Interviewer: The target is a DUF1795 domain-containing protein from Nocardioides.

Target sequence: MPAGWEVHDRPAEGALLVVREPAGADPPAFRANLVVTAVPVGGLSFRDWQAGSDEILARALEDYLLVDLERLSVGGRPGGRRLAHHAGPRGEALTLEQWVTLVDGVGHTLTATVATGRYDELADLLATAAASWRPDPLGGTGAR

Starting minibinder: DDDFPFFFDFDFDDEFLPFLKVDLLSIIISVVSVSPDPDNKEEKKKDFEKYKDRFEDVFEEFGGSGNGDDFFDWFFDIFLN

The two are predicted to dock like this:
Amino acid sequence: MPAGWEVHDRPAEGALLVVREPAGADPPAFRANLVVTAVPVGGLSFRDWQAGSDEILARALEDYLLVDLERLSVGGRPGGRRLAHHAGPRGEALTLEQWVTLVDGVGHTLTATVATGRYDELADLLATAAASWRPDPLGGTGAR
Amino acid sequence: DDDFPFFFDFDFDDEFLPFLKVDLLSIIISVVSVSPDPDNKEEKKKDFEKYKDRFEDVFEEFGGSGNGDDFFDWFFDIFLN
């Protein structure tokens, strides 16, 4: 995770991690964030999982515009990357970047959200965070 | 922590459940991270509620059962409050 970013301890089943850009003395209007999720996807293939995910994102996010979708290695495994724009809840121009991989029926997603005007500034930091991310077979205890 | 008895204690169509959990959870958490004042619960809830109609549409289309308003209130209380 990016150095100096604030970790939000919101434990829920699925081992969610939320990391947010520090506010500092002159906080940005939108604090960039990274969210890690790990959710069982049943017997869905990577293709079907990602097709469904894209449909949900397009329905849920205002003014969603897919910019780039590519296959690449995530945590040493086959995975994907999504880059998209959407409007935030206060009308902000936001950029979403995701890295996804499927491990033993669990969909792992790292989602970055930044203000679109700051994406060029933050892109290398996000790519570095994604390159160092090693999705764990998260599950906690229980029937996984 | 333990498994929740079912992630959100709401009935969803089994065919669409994994999609719904992964994408709704990721989207909801990303949305509420946009609040510039994370201690201001009223502003967080207002930002969260702006996605309500869109999530209700997704909830209905992918075979969810139960009340979408109750789902959003429950999620906010458990994870964002």
């Amino acid at each position: 995770m990016p150095a100096g970013w604030e970790v939000h301890d919101r434990p829920a089943e699925g081992a969610l991690l939320v990391v947010r850009e520090p506010a500092g003395a002159d906080p940005p209007a939108f604090r960039a964030n990274l969210v890690v999720t790990a959710v069982p996807v049943g017997g869905l293939s990577f293709r079907d999982w990602q097709a469904g995910s894209d449909e949900i994102l397009a329905r849920a996010l205002e003014d969603y515009l897919l910019v780039d979708l590519e296959r690449l290695s995530v945590g040493g495994r086959p995975g994907g990357r999504r880059l998209a724009h959407h409007a935030g809840p206060r009308g902000e121009a936001l950029t979403l970047e995701q890295w996804v991989t499927l491990v033993d029926g669990v969909g792992h997603t790292l989602t970055a959200t930044v203000a679109t005007g700051r994406y060029d500034e933050l892109a290398d930091l996000l790519a570095t965070a994604a390159a160092s991310w090693r999705p764990d077979p998260l599950g906690g205890t229980g029937a996984r | 922590d333990d498994d929740f008895p079912f992630f959100f204690d709401f009935d969803f169509d089994d065919e669409f459940l994994p999609f719904l959990k992964v994408d709704l959870l990721s989207i909801i958490i990303s949305v509420v991270s946009v609040s510039p004042d994370p201690d201001n619960k009223e502003e967080k809830k207002k930002d969260f509620e702006k996605y309500k109609d869109r999530f209700e549409d997704v909830f209905e289309e992918f075979g969810g059962s139960g009340n979408g308003d109750d789902f959003f209130d429950w999620f906010f209380d458990i994870f964002l409050n």

Designer: All structures and outcomes here are computed predictions about the interface, not measurements.

Interviewer: Binder Asp2 has no steady contact, Phe7 grazes target Glu13, Gly14 and Val39, and Arg54 rests on target Ala60. Does D2N/F7H/R54W push affinity up or down?

Designer: Down, in the prediction. No reliable pose emerges, so the contacts cannot explain why.

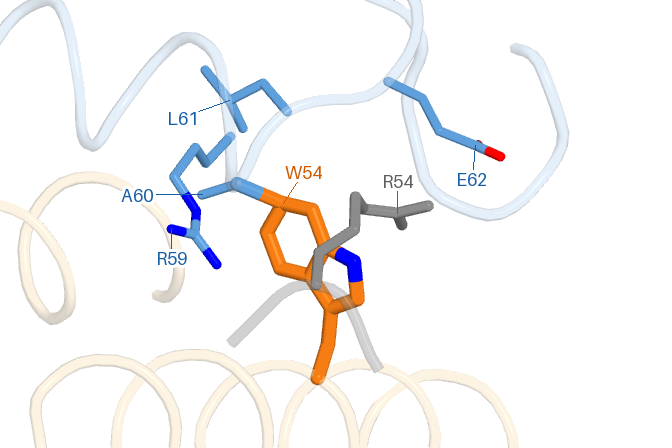
R54W near target Arg59 and Ala60, with old side chains gray, new ones orange and target residues blue. These views use one predicted model apiece and draw its polar contacts as dashes; the text goes by what most predictions agree on, which may be fewer bonds.

Interviewer: Binder Glu61 forms a salt bridge with target Arg59, near the like-charged Glu55. Should we expect F7A/R54T/E61A to improve things?

Designer: No, expect a decline, with the pose uncertain. Removing that bridge may contribute.

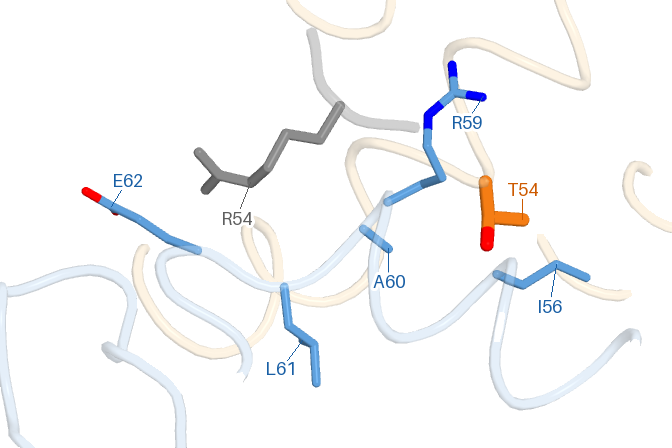
R54T near target Arg59 and Ala60, overlaid on the earlier pose.

Interviewer: Binder Val58 lies against target Ile56 and Arg59, and Leu80 brushes target Arg10. How does F7W/V58T/L80V compare with the current lead?

Designer: Predicted binding is worse, without a dependable pose. Threonine's hydroxyl may suit that partly greasy patch poorly.

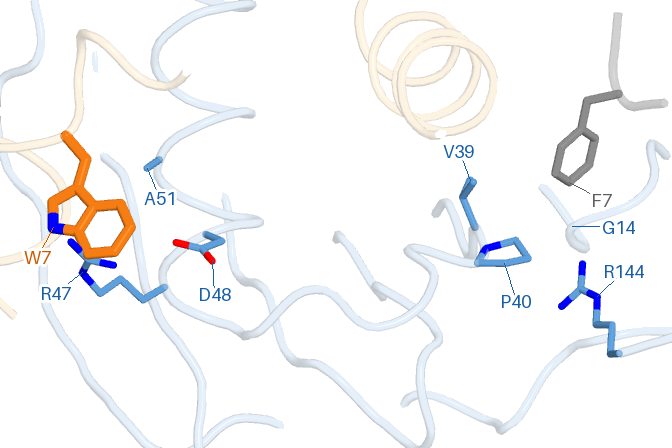
F7W near target Val39 and Pro40, overlaid on the earlier pose.

Interviewer: Binder Tyr51 and Phe79 contact target Pro89 and Ala12 respectively, while Asn81 skims target Arg10. Y51F/F79Y/N81F: keep, cut or indifferent?

Designer: Cut; modelled binding worsens. The binder's placement is too uncertain to suggest a cause.

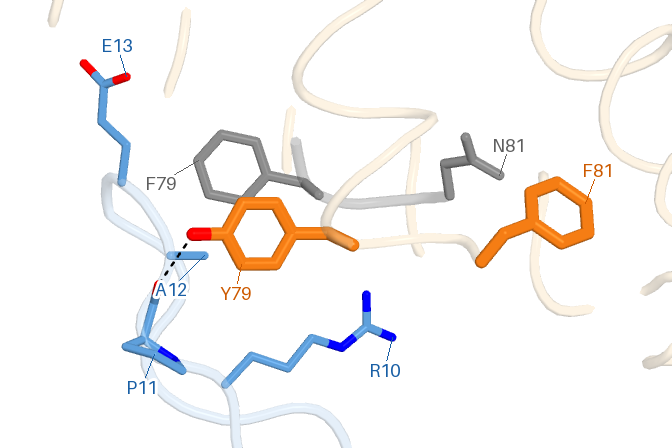
F79Y/N81F near target Arg10 and Ala12.

Interviewer: Binder Ser33 has a backbone hydrogen bond to target Arg20. Ser30 grazes the strands around target Asn33, Phe55 brushes target Ala60, and Asp3 lacks a steady partner. Is D3L/S30D/S33Y/F55M a predicted improvement?

Designer: No, a step backward, with no trustworthy pose. Added charge and bulk against the strands could be responsible.

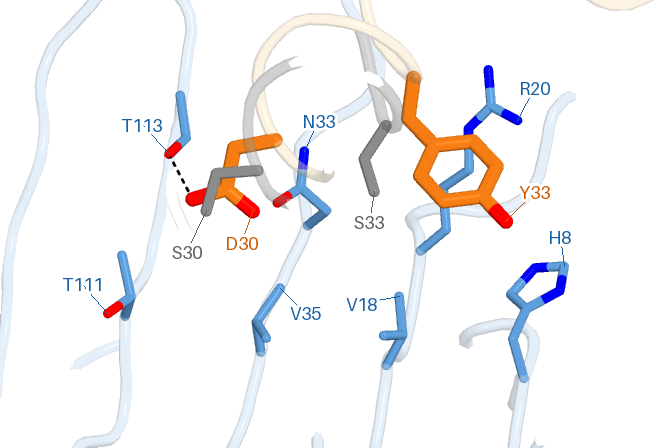
S30D/S33Y near target Arg20, Asn33 and Thr113.

Interviewer: Binder Lys50 joins Tyr51 against target Pro89 and hydrogen-bonds to its backbone. Does K50Q/Y51L/F79I move affinity up or down?

Designer: Down, as computed, and the pose is unresolved. Disturbing the packing around that proline may cost something.

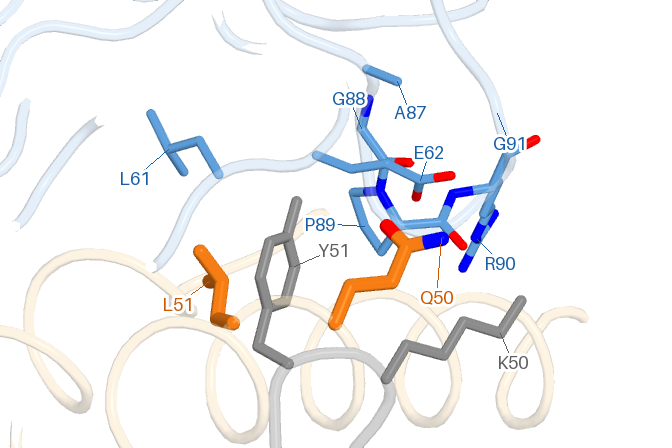
K50Q/Y51L near target Pro89, overlaid on the earlier pose.

Interviewer: Binder Asp23 hydrogen-bonds to target Ser53, Asp47 pairs with target Arg90, and Phe4 skims target Glu13. Would you expect F4Q/D23Y/D47K to help?

Designer: No, expect a decline, with no convincing pose. Lysine would likely repel the arginine that aspartate attracts. The starting design remains the current lead.

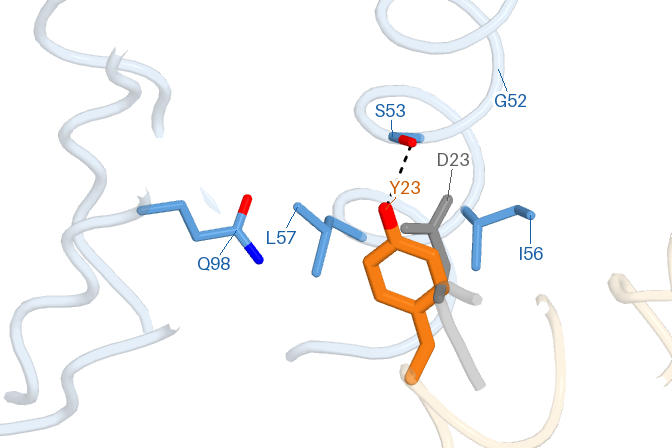
D23Y near target Ser53 and Ile56.

Interviewer: Binder Val34 sits against target Phe30. How does F7L/V34G/V58I compare?

Designer: It is predicted to bind better and becomes the current lead. Gly34 makes a backbone-to-backbone hydrogen bond with target Arg31, perhaps because losing the side chain lets the chains approach. Ile58 contacts target Arg59 and Ala60, while Leu7 has no steady partner. No single change can claim the gain.

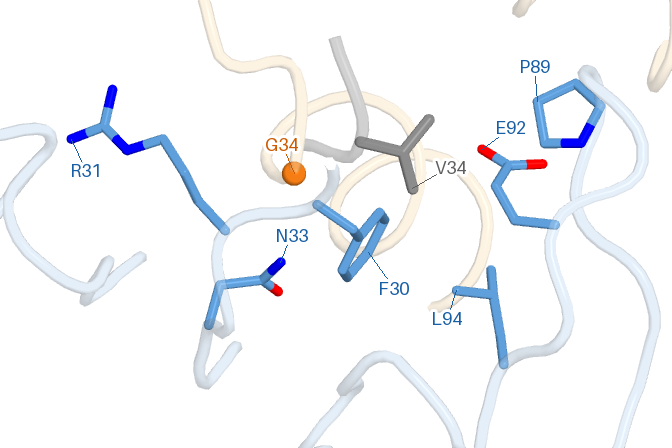
V34G near target Phe30 and Arg31.

Interviewer: Binder Ile29 lightly contacts target Val18 and Val35. What is your call on I29D/S33A/D47Y/I58L?

Designer: Cut; predicted binding worsens. Tyr47 hydrogen-bonds to target Arg90 but loses the salt bridge, and Asp29 puts a charge beside nonpolar target residues. Either could outweigh Ala33's new packing on target Asn33. Leu58 trades target Ala60 for Ile56.

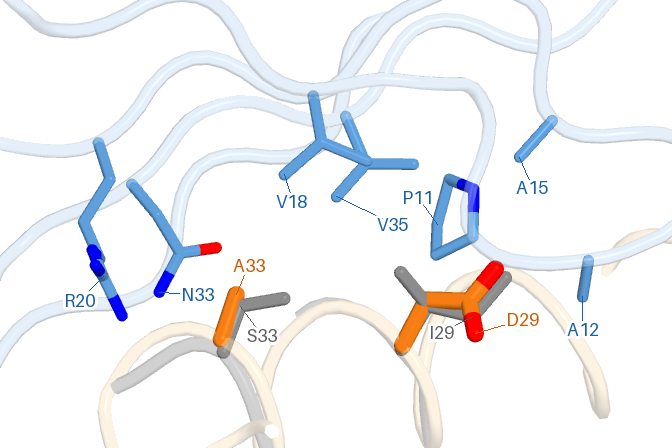
I29D/S33A near target Val18, Asn33 and Val35.

Interviewer: Binder Phe79 now rests on target Glu13, Phe6 has no steady contact, and Asp47 and Glu61 hold their bridges. Is F6L/D47E/E61I/F79I predicted to improve on the current lead?

Designer: No, it falls behind. Glu47 preserves the bridge to target Arg90, but Ile61 and Ile79 lose their partners, which plausibly explains the decline.

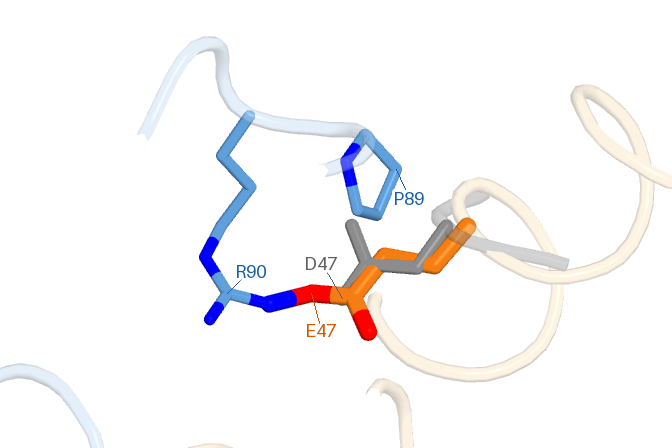
D47E near target Pro89 and Arg90.

Interviewer: Binder Leu20 has no steady contact, and Ser33 retains its bond to target Arg20. Does L20I/S33K push affinity up or down?

Designer: Up, by prediction, so both carry forward. Ile20 reaches target Ile56, and Lys33 lies along target Val18 and Arg20, probably using its hydrocarbon stem. That packing may offset binder Ser30's lost hydrogen bonds to target Asn33 and Thr113.

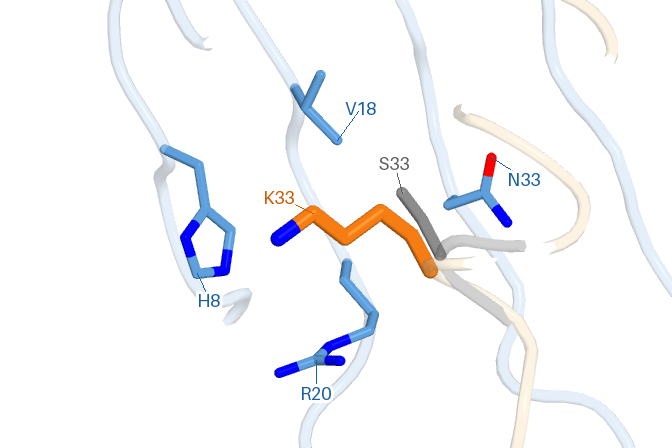
S33K near target Val18 and Arg20.

Interviewer: Binder Ser35, in a loop, grazes target Arg31 and Arg90, while Phe4 now lacks a steady partner. Should we expect a gain from F4L/S35Y?

Designer: No, expect no meaningful difference, so the current lead stays. Tyr35 nestles against target Phe30, Pro89 and Arg90 and hydrogen-bonds to Glu92. But the pose shifts and contacts with target Ala12 and Glu13 disappear, possibly cancelling the benefit.

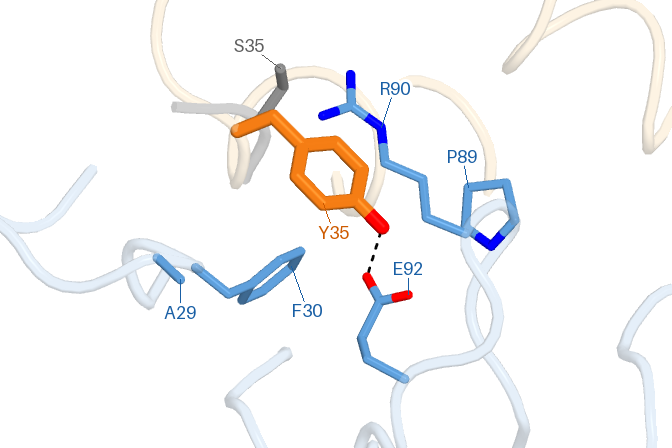
S35Y near target Phe30, Pro89 and Glu92.

Interviewer: Binder Ser26 only skims target Val35, Thr37 and Thr111, and Lys44 and Glu60 have no steady contacts. How does S26Q/S35Y/K44L/E60K compare?

Designer: Modelled binding is better, and these carry forward. The longer Gln26 packs against those strand residues and hydrogen-bonds to target Gln98. Tyr35 makes the same contacts as before, and binder Lys50 gains a bridge to target Glu62. Since tyrosine brought no net gain alongside F4L, glutamine is a plausible contributor, though not isolated.

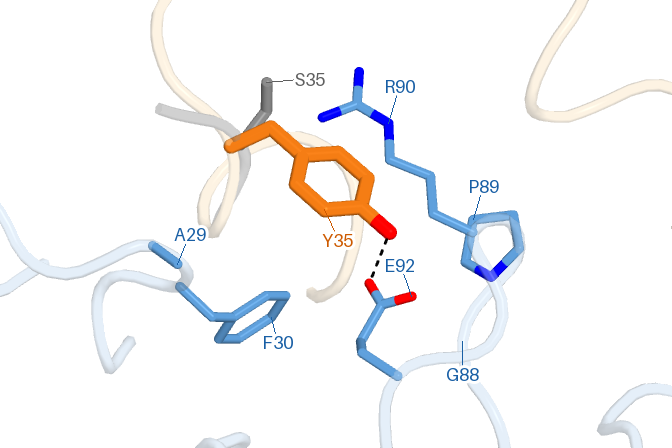
S35Y near target Phe30, Arg90 and Glu92.

Interviewer: Binder Asp1, Asp3, Phe6 and Glu56 all lack steady contacts. D1S/D3E/F6K/E56D: keep, cut or indifferent?

Designer: Keep; predicted binding improves. Lys6 just brushes target Glu13. Charge attraction might help, but the contacts explain little.

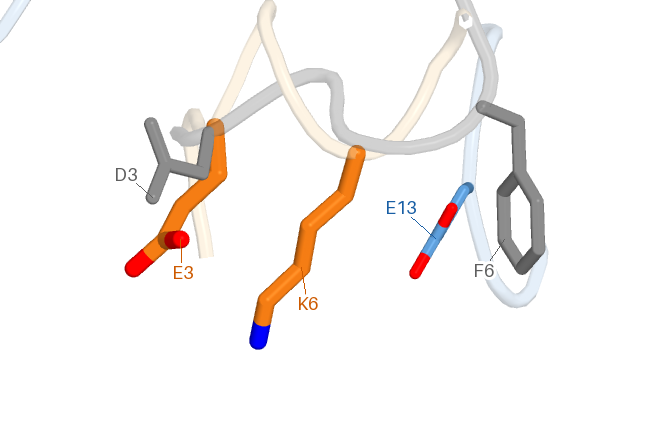
D3E/F6K with target Glu13, the old binder overlaid on the new pose.

Interviewer: Binder Phe19 sits among target Val39, Leu44, Trp49 and Gly52. Leu24 contacts target Ile56, Phe4 now contacts target Ala38 and Pro40, and Glu61 still bridges to target Arg59. Is F4L/F19W/L24F/E61N a predicted improvement?

Designer: No, a large step backward. Trp19 and Phe24 keep their partners, but binder Ile20 loses target Ile56 and Gln26 loses its bond to target Gln98, suggesting the bigger rings unsettle their helix. Leu4 loses contact, and Asn61 gives up the bridge.

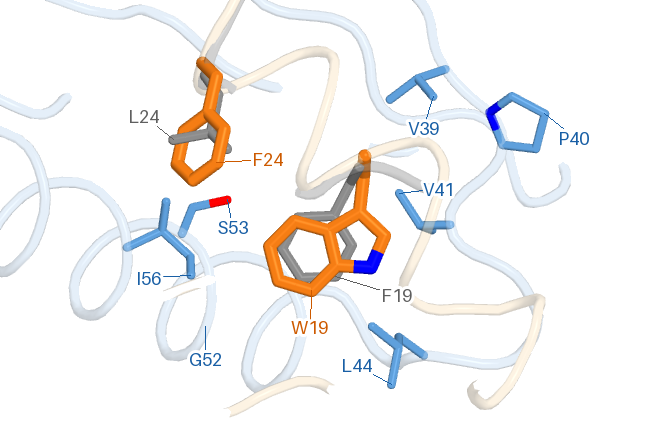
F19W/L24F near target Val39, Leu44 and Ile56.

Interviewer: Binder Tyr35 bonds to target Glu92, Asp47 pairs with target Arg90, and Glu43 grazes that arginine. Does Y35V/E43K/D47E send affinity up or down?

Designer: Sharply down in the prediction, with no reliable pose. Valine lacks tyrosine's reach and hydroxyl, and Lys43 may repel the arginine. Glu47 kept the bridge earlier, making it a weaker suspect.

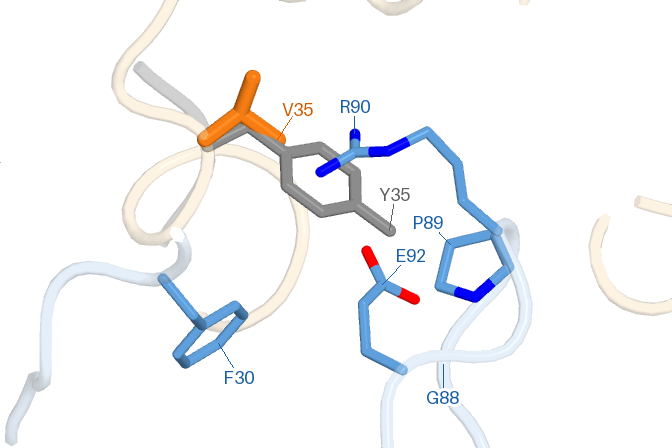
Y35V near target Phe30, Arg90 and Glu92.

Interviewer: Binder Val22 contacts target Thr37 and Val39. Tyr51 lies on target Pro89 and hydrogen-bonds to the target's Ala87 backbone, while Ser1 has no steady partner. Should we expect S1W/V22A/Y51F to help?

Designer: No, expect a decline. Ala22 no longer reaches target Thr37, and Phe51 gains target Leu61 but loses the hydrogen bond. Both losses may matter. Trp1 finds no partner.

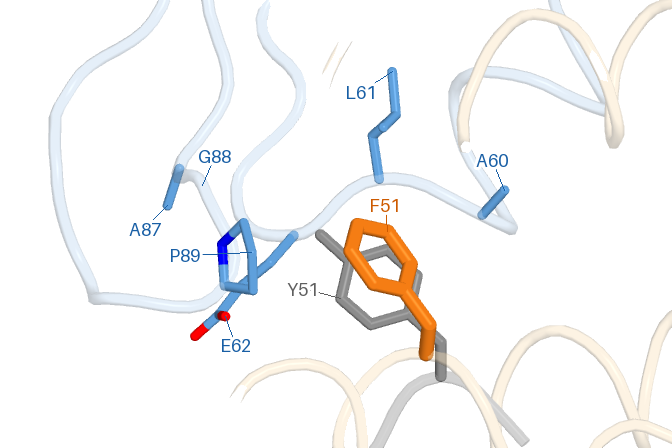
Y51F near target Leu61, Ala87 and Pro89.

Interviewer: Binder Asp11, Gly68 and Phe71 have no steady target contacts. How does D11L/G68A/F71V compare?

Designer: It is predicted to bind better, so it carries forward. The new residues make no steady contacts either, but binder Phe10, Phe19 and Phe79 gain target Leu44, Ile56 and Val18 respectively, while Phe62 loses Ile56. The effect may be indirect, since leucine and alanine favor helices more than aspartate and glycine do.

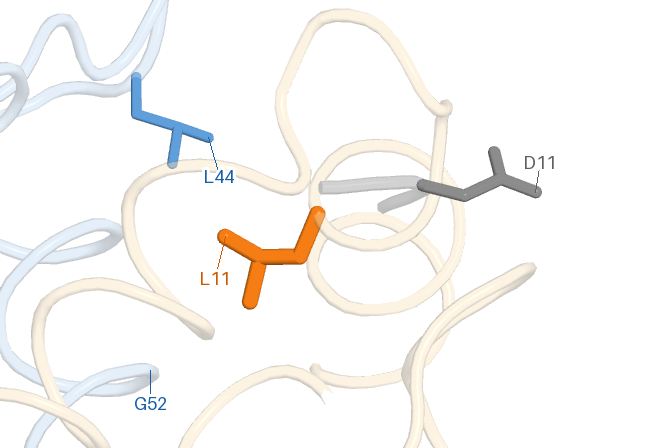
D11L with target Leu44 and Gly52, the old binder overlaid on the new pose.

Interviewer: Which design is best overall?

Designer: That one, predicted to bind far better than the start, with a confidently modelled interface.

Final sequence: SDEFPKLFDFLFDDEFLPFIKVDLLQIIISVVKGYPDPDNKEELKKDFEKYKDRFDDIFKEFGGSGNADDVFDWFFDIFLN

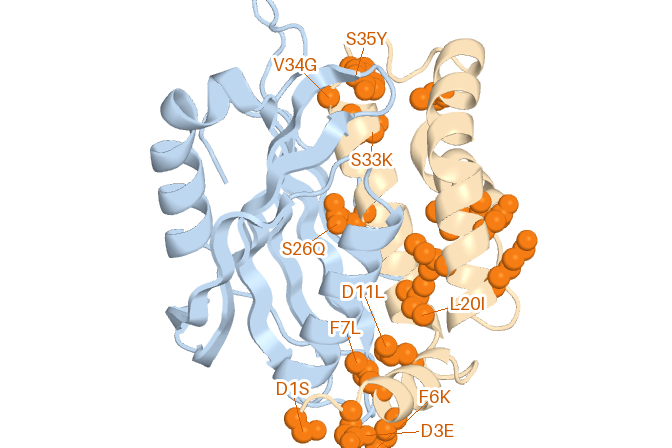
The final complex, with the target pale blue, the binder pale orange and changed side chains as orange spheres.

Interviewer: What does this target want from a binder?

Designer: The predictions favor a largely nonpolar second helix, with binder Phe19, Ile20, Val22, Leu24, Ile27 and Ile29 covering the target's valines, leucines and Ile56. Polar residues fit where they find partners: Asp23 with target Ser53, and Gln26 with target Gln98. At the helix's end, they favor a long side chain at 33 and glycine at 34.

Around target Pro89, they favor tyrosines at binder positions 35 and 51. Acids at 47 and 61 suit target Arg90 and Arg59, with Ile58 packing beside the latter.

They disfavor bigger rings at 19 and 24, smaller residues at 22 and 35, an acid at 29, positive charge facing target Arg90, and losing either of those salt bridges. Every step combines changes, so each preference remains an inference.